The target is a 3-hydroxyacyl-ACP dehydratase from Bacteroidota.

Target sequence: MNGLQTLFTLLDPPTVGTNNATVRVRIDAGHRLFSGHFPDRPVLPGVVMAHIATLIISGMTGTPMRIVTARAIKFLSPVDPHLTPELTFTAELRPGDNDTGVEVRATAGETTVMKLTASVIRDER

Starting binder sequence: SNYYYFAMSLELTVDEKGNFLAILIKEEKKRALNSPNLTEEEKEDIRELFELIYEIIVIEEEQ

A model of the two together, with the target as the first chain:
Amino acid sequence: MNGLQTLFTLLDPPTVGTNNATVRVRIDAGHRLFSGHFPDRPVLPGVVMAHIATLIISGMTGTPMRIVTARAIKFLSPVDPHLTPELTFTAELRPGDNDTGVEVRATAGETTVMKLTASVIRDER
Amino acid sequence: SNYYYFAMSLELTVDEKGNFLAILIKEEKKRALNSPNLTEEEKEDIRELFELIYEIIVIEEEQ
């Protein structure tokens, strides 16, 4: 899960139930993505959190999954990886006949920083 | 607030040929570049950032 994504590492083993998981990660603030490109404080791009969410979903199902519909994706508060590098992702799956419903949240401490409500299918491409 | 962008909310549907993360990269980049008071250097930094993200997430994942 982290060979191509040296951007983050697991803080501890994921807690995985039948259709839910909790995954805690640490963002590597020294990654080249954060190497001083902005005059303001660095911000973790939202798409990186969405990418982590798809990796978690694929890990839960044991097969690569891709999003086909996002009914909502919200980035609610900026993440500065130097200040709050530890994120907690919670994911819930609702398997359906042709697709799987997913809800994923990311928090930095008590602050919700991302919400995703989507449908996924197996990535057979 | 010193962030060039933050809150974002989207609804997206991706057909069978679409790549959701690629579309999200494009939308996030667009919103970042539309931030007020960016210098040309800051705009170029934003473009380089999202190009690197695309290479890491889209190109390398598709191989």

Every structure and binding outcome described here is a computed prediction, not a measurement.

Trial 1 applies E16->A to the starting binder, which serves as the first template. E16 lies in a loop and only grazes target R66 and R125. The substitution is predicted to impair binding. Alanine makes no stable contact, and the binder's strand loses the backbone hydrogen bond from M8 to target F75 and the packing of L10 against target I73. Binder E61 also leaves target H51. Removing a negative charge near arginines may contribute, but so light a contact hardly explains these distant losses.

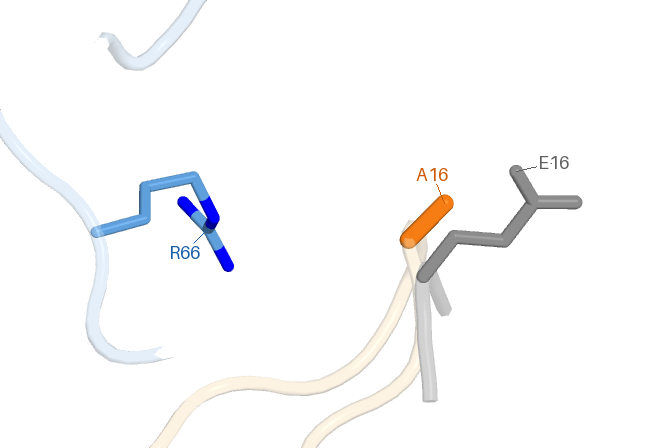
E16->A is shown near target R66, with the old side chain in gray, the new one in orange and target residues in blue. Each close-up shows one of several predicted models, with close polar atoms joined by dashes; the text follows the consensus of the predictions, so the two can differ.

Trial 2 makes L10->I in the binder's strand, where leucine forms a backbone hydrogen bond with target I73 and rests against its side chain. Predicted binding is essentially unchanged, and the template is kept. Isoleucine loses the side-chain contact but holds the hydrogen bond, suggesting that backbone pairing matters more here than the exact aliphatic shape.

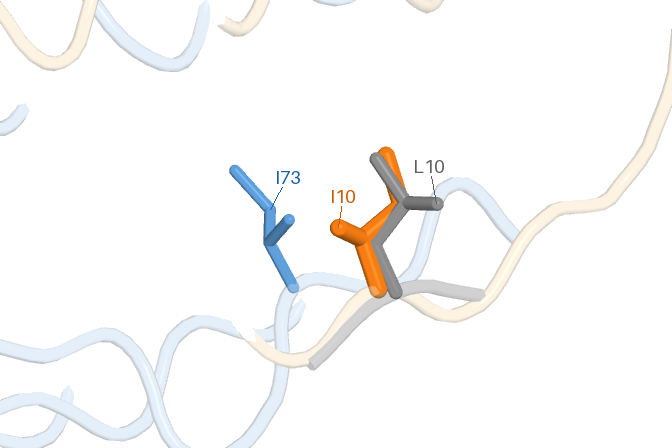
L10->I is shown beside target I73.

Trial 3 replaces the same leucine, paired with target I73, through L10->Y. Predicted affinity decreases. Tyrosine merely brushes target A70 and R71, and the bond to I73 is gone. Binder M8 loses its hold on target F75, and binder E11 its packing against target R71. The aromatic ring is probably too bulky to let the binder's strand lie along the target's.

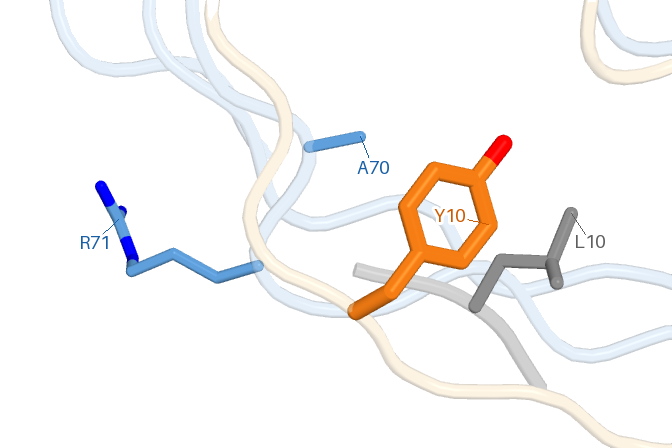
L10->Y is shown with target A70 and R71, the old binder being superimposed on the new pose.

Trial 4 tests V14->M farther along the strand. Valine lies against target V68 and shares a backbone hydrogen bond with it. Predicted affinity is lower. Methionine retains both interactions, and binder I57 even gains contact with target L4, so the contacts do not explain the result. One possibility is that the β-branched valine supports a strand better than a long, flexible side chain does.

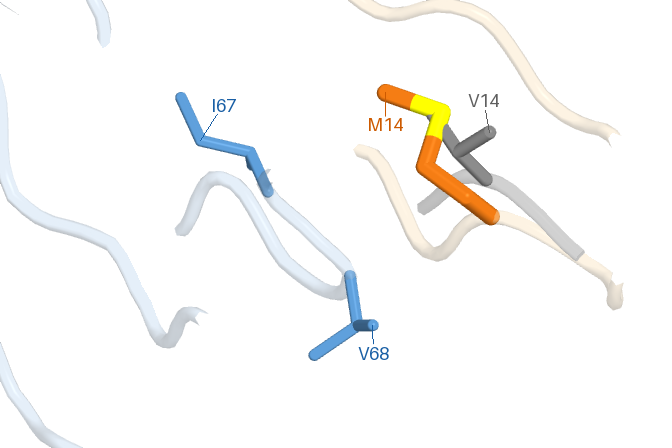
V14->M is shown with target I67 and V68.

Trial 5 introduces L52->I in the binder's second helix, where leucine sits against target R32 and L33. Predicted binding is reduced. Isoleucine loses L33 and scarcely reaches R32, and a new backbone hydrogen bond from binder D15 to target R66 does not make up the difference. The two side chains are isomers, but leucine branches farther from the backbone, which likely gives it the reach this patch requires.

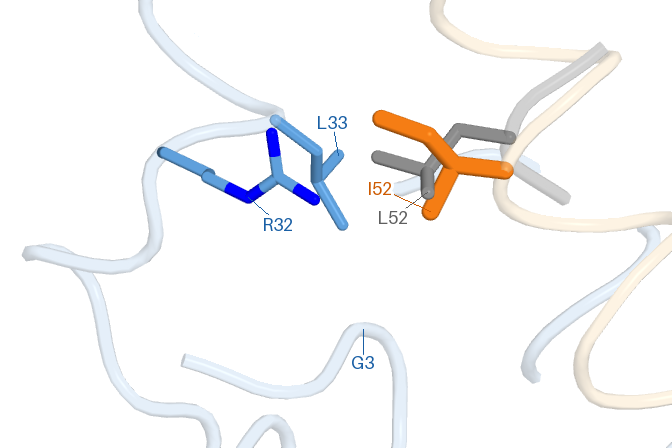
L52->I is shown with target G3, R32 and L33.

Trial 6 combines D45->R + I57->L, both in the second helix. D45 contacts target H37, while I57 lies against target V48 and H51. The pair is predicted to improve binding, and this design becomes the template. R45 skims the target loop from G36 to P39, and L57 meets target V47 and H51. Elsewhere, binder L12 gains target I73 and binder F20 gains target T54. Leucine may seat the helix better against the target's helical surface, although neither substitution can be credited alone.

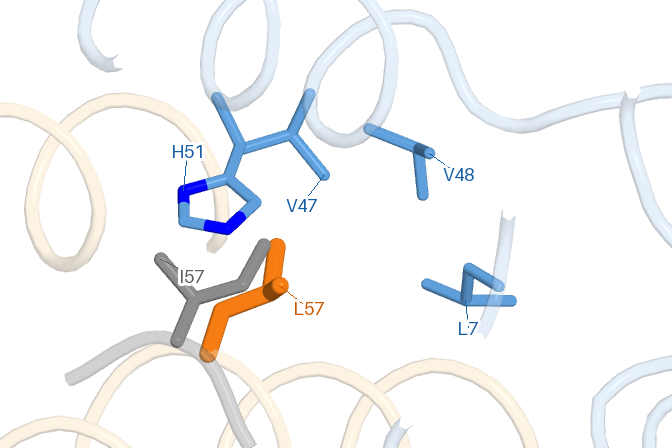
I57->L is shown with target L7, V47, V48 and H51.

Trial 7 makes Y5->F + E16->Q in two binder loops. In the new template, Y5 rests on target V43 and E16 has a backbone hydrogen bond to target R125. Predicted affinity stays about the same, so neither substitution is retained. F5 shifts to the target stretch from F75 to P78, apparently trading one surface for another of similar value. Q16 keeps the bond to R125, which suggests that a charge is not essential at this position.

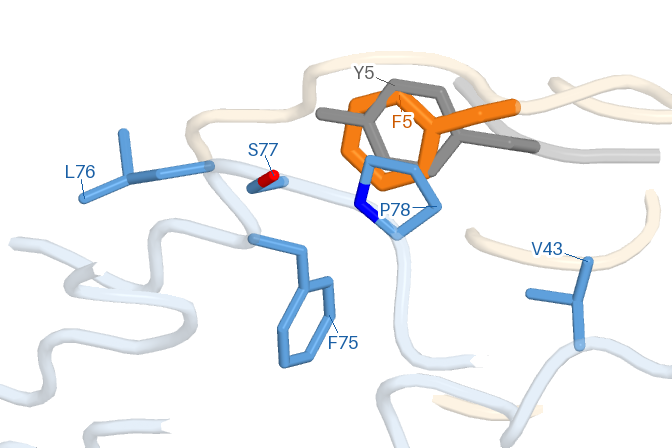
Y5->F is shown with target V43, F75, L76, S77 and P78.

Trial 8 uses Y5->H, again replacing the ring that lies on target V43. Predicted binding is about equal to that of the template, which stays in place. Histidine finds no lasting partner on the target. Since the contact can be moved or dropped with little consequence, position 5 probably contributes little.

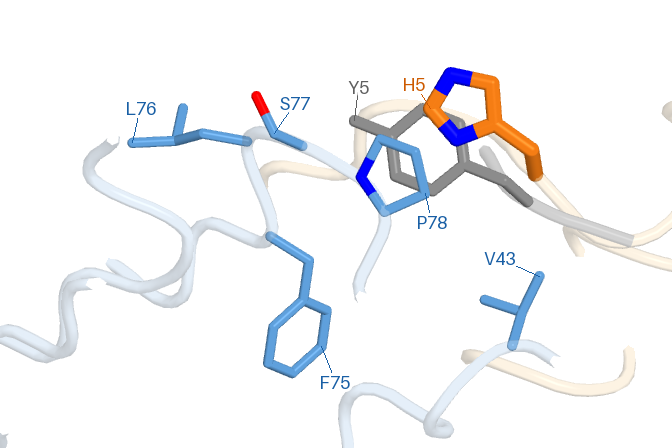
Y5->H is shown with target V43, F75, L76, S77 and P78.

Trial 9 pairs E11->S + E16->N. E11 lies along target R71, and E16 bonds through the backbone to target R125. The predicted affinity is effectively unchanged, and the pair is set aside. Serine still touches R71, while asparagine keeps the R125 bond and adds a hydrogen bond to target R66. Neutral polar groups thus seem adequate beside these arginines. At position 16 both amides are tolerated where alanine was not, though they are tested with other substitutions and on a later template.

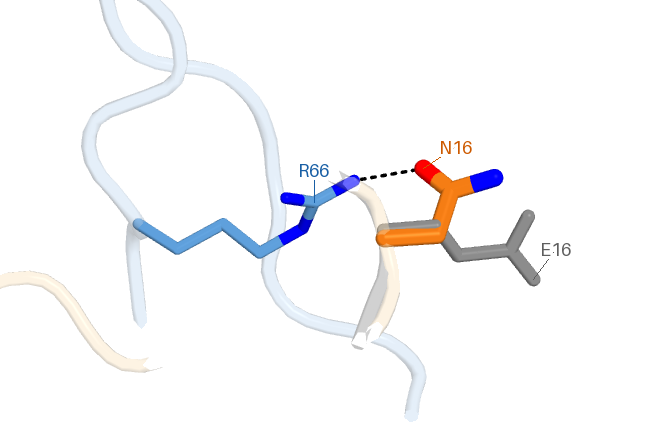
E16->N is shown near target R66.

Trial 10 makes L12->A + L21->F. In the strand, L12 forms a backbone hydrogen bond with target A70 and touches target I73. In the first helix, L21 contacts target A50 and H51. Predicted binding is largely unaltered, and the template stands. A12 keeps only the backbone bond, while F21 spreads over target V47, A50, H51 and T54. Binder V14 and E16 lose their backbone bonds, binder T13 and G18 form new hydrogen bonds to target V68 and R66, and binder F20 moves from target T54 to A70. These gains and losses may simply cancel.

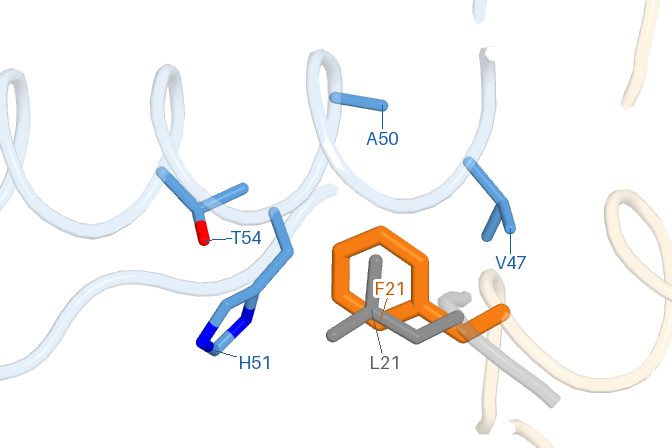
L21->F is shown with target V47, A50, H51 and T54.

Trial 11 tests Y3->V near the binder's N terminus, where tyrosine leans on target R41. The substitution has no clear effect on predicted affinity and is not adopted. Valine makes no persistent contact, while the neighboring binder Y4 picks up target V43. The contact with R41 appears dispensable, perhaps because this loop can rearrange.

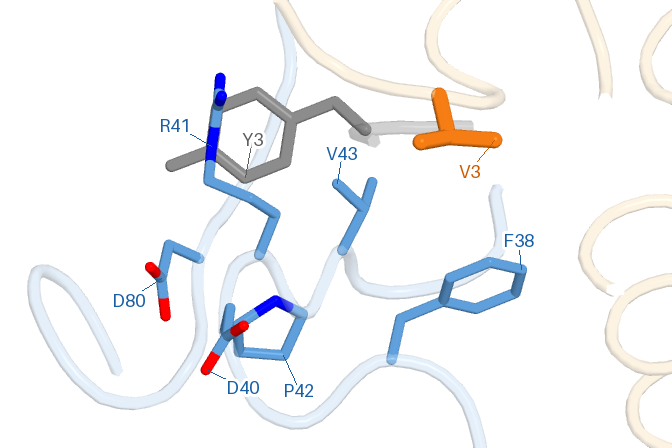
Y3->V is shown with target F38, D40, R41, P42, V43 and D80.

Trial 12 applies L12->I to the strand residue that bonds to the backbone of target A70 and touches target I73. Predicted binding remains comparable, and leucine stays. Isoleucine preserves the hydrogen bond but loses I73, and binder F20 exchanges target T54 and I73 for A70. As with alanine here, the backbone pairing survives, and it is probably this position's main contribution.

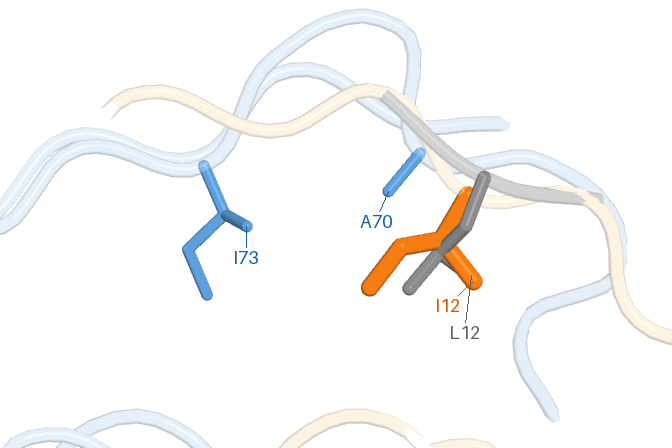
L12->I is shown with target A70 and I73.

Trial 13 joins A7->L + E61->K. A7, in the loop before the strand, is in marginal contact with target F75, as is E61 of the second helix with target H51. Predicted affinity is much as before, leaving the template unchanged. L7 reaches target L76, K61 has no consistent contact, and binder L12 and F20 both lose target I73. The added hydrophobic contact may be too peripheral to matter, or it may be offset by the losses.

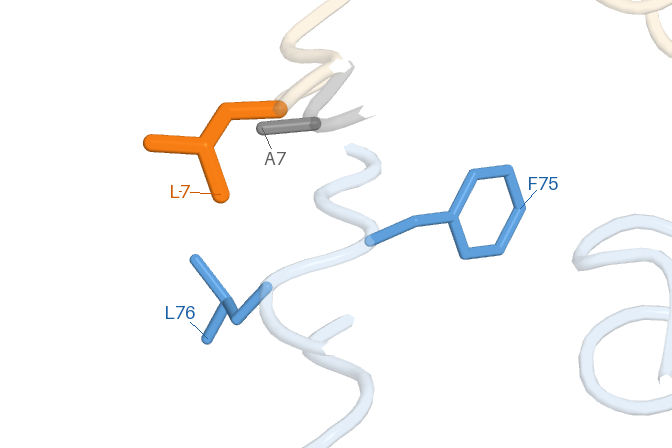
A7->L is shown with target F75 and L76.

Trial 14 makes I53->A in the second helix, where isoleucine presses against target P45. Predicted affinity increases, and the variant becomes the template. Alanine has only faint contact with target L33 and V47, but binder L49, one turn away, now rests on P45. A smaller side chain may relieve crowding and let its neighbor fit the surface. Alanine also favors a helix more than isoleucine does.

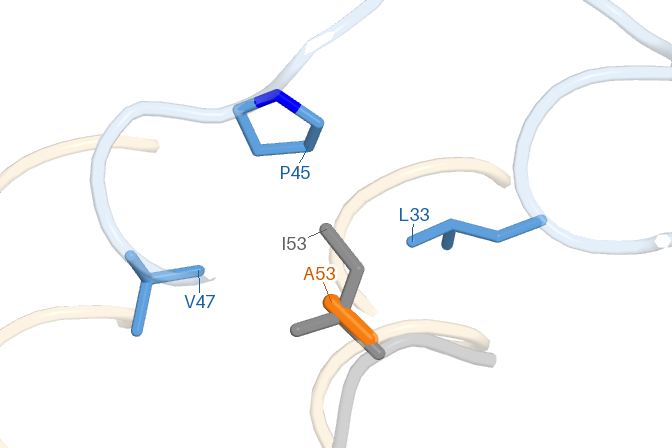
I53->A is shown with target L33, P45 and V47.

Trial 15 combines L10->I + L21->T. In this template L10 meets target I73 through its backbone hydrogen bond, and L21 covers target V47, A50 and H51. Predicted binding is improved, and both substitutions are carried forward. I10 keeps the bond and adds side-chain contact with I73. T21 lies against H51 and hydrogen-bonds to it, and binder E61 gains a hydrogen bond to the same histidine. Polar partners plausibly suit the imidazole better than a purely hydrophobic cover. L10->I was neutral in trial 2, which hints at a role for threonine, but the template differs and T21 is not tested alone.

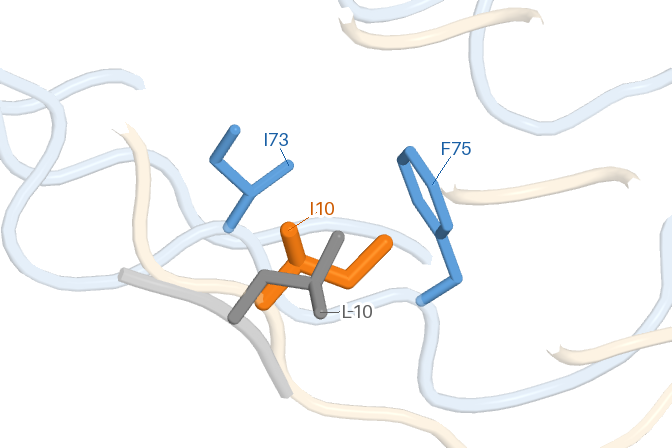
L10->I is shown with target I73 and F75.

Trial 16 introduces E28->I + A53->H. E28, in the first helix, hydrogen-bonds to the backbone of target G46 and V47 and lies against target G46 and F75. A53 just brushes target L33. Predicted affinity is far lower, and the template is retained. The complex can no longer be modelled with confidence, so no new contacts can be assigned. Isoleucine cannot accept hydrogen bonds as the carboxylate does, and histidine returns bulk to a position where removing it was favorable. Either change, or both, could be responsible.

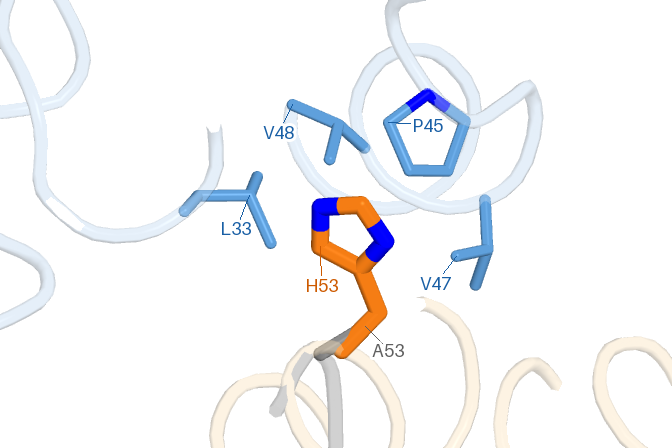
A53->H is shown with target L33, P45, V47 and V48, the variant being superimposed on the earlier design's pose.

The best design is the template from trial 15, carrying L10->I + L21->T + D45->R + I53->A + I57->L. Its predicted affinity is far higher than that of the starting binder, and its interface is modelled with confidence.

Final binder sequence: SNYYYFAMSIELTVDEKGNFTAILIKEEKKRALNSPNLTEEEKERIRELFELAYEILVIEEEQ

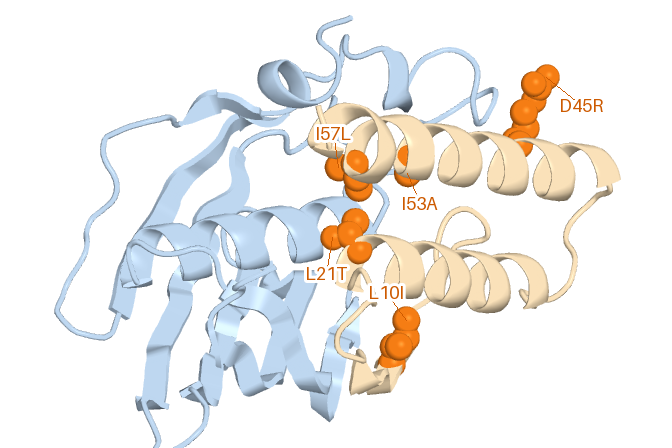
The whole final complex is shown with the target in pale blue, the binder in pale orange and the side chains that differ from the start as orange spheres.

For this target, the predictions favor a binder that pairs a strand with the target's exposed strand and lays two helices on the adjoining surface. Binder positions 8, 10, 12 and 14 supply backbone hydrogen bonds to target F75, I73, A70 and V68. Isoleucine or leucine suits position 10 and valine suits position 14, whereas tyrosine and methionine, respectively, lower predicted affinity.

In the binder's first helix, F20, L24 and I25 cover the hydrophobic surface around target V47, A50, I67, I73 and F75. The favored design offers target H51 polar partners in T21 and E61, and keeps the E28 carboxylate on the backbone of target G46 and V47. In the second helix, the predictions favor leucine over isoleucine at 52, against target R32 and L33, and a small residue at 53 beside L49. L57, which arrives together with R45, fits against target V47, V48 and H51, while binder E55 and E60 form salt bridges with target R32 that no trial tests.

Binder positions 3, 5, 7 and 11 appear tolerant, and position 16 accepts polar residues but fares worse with alanine. The largest predicted penalty comes from removing the carboxylate at 28 while adding bulk at 53, a combination best avoided.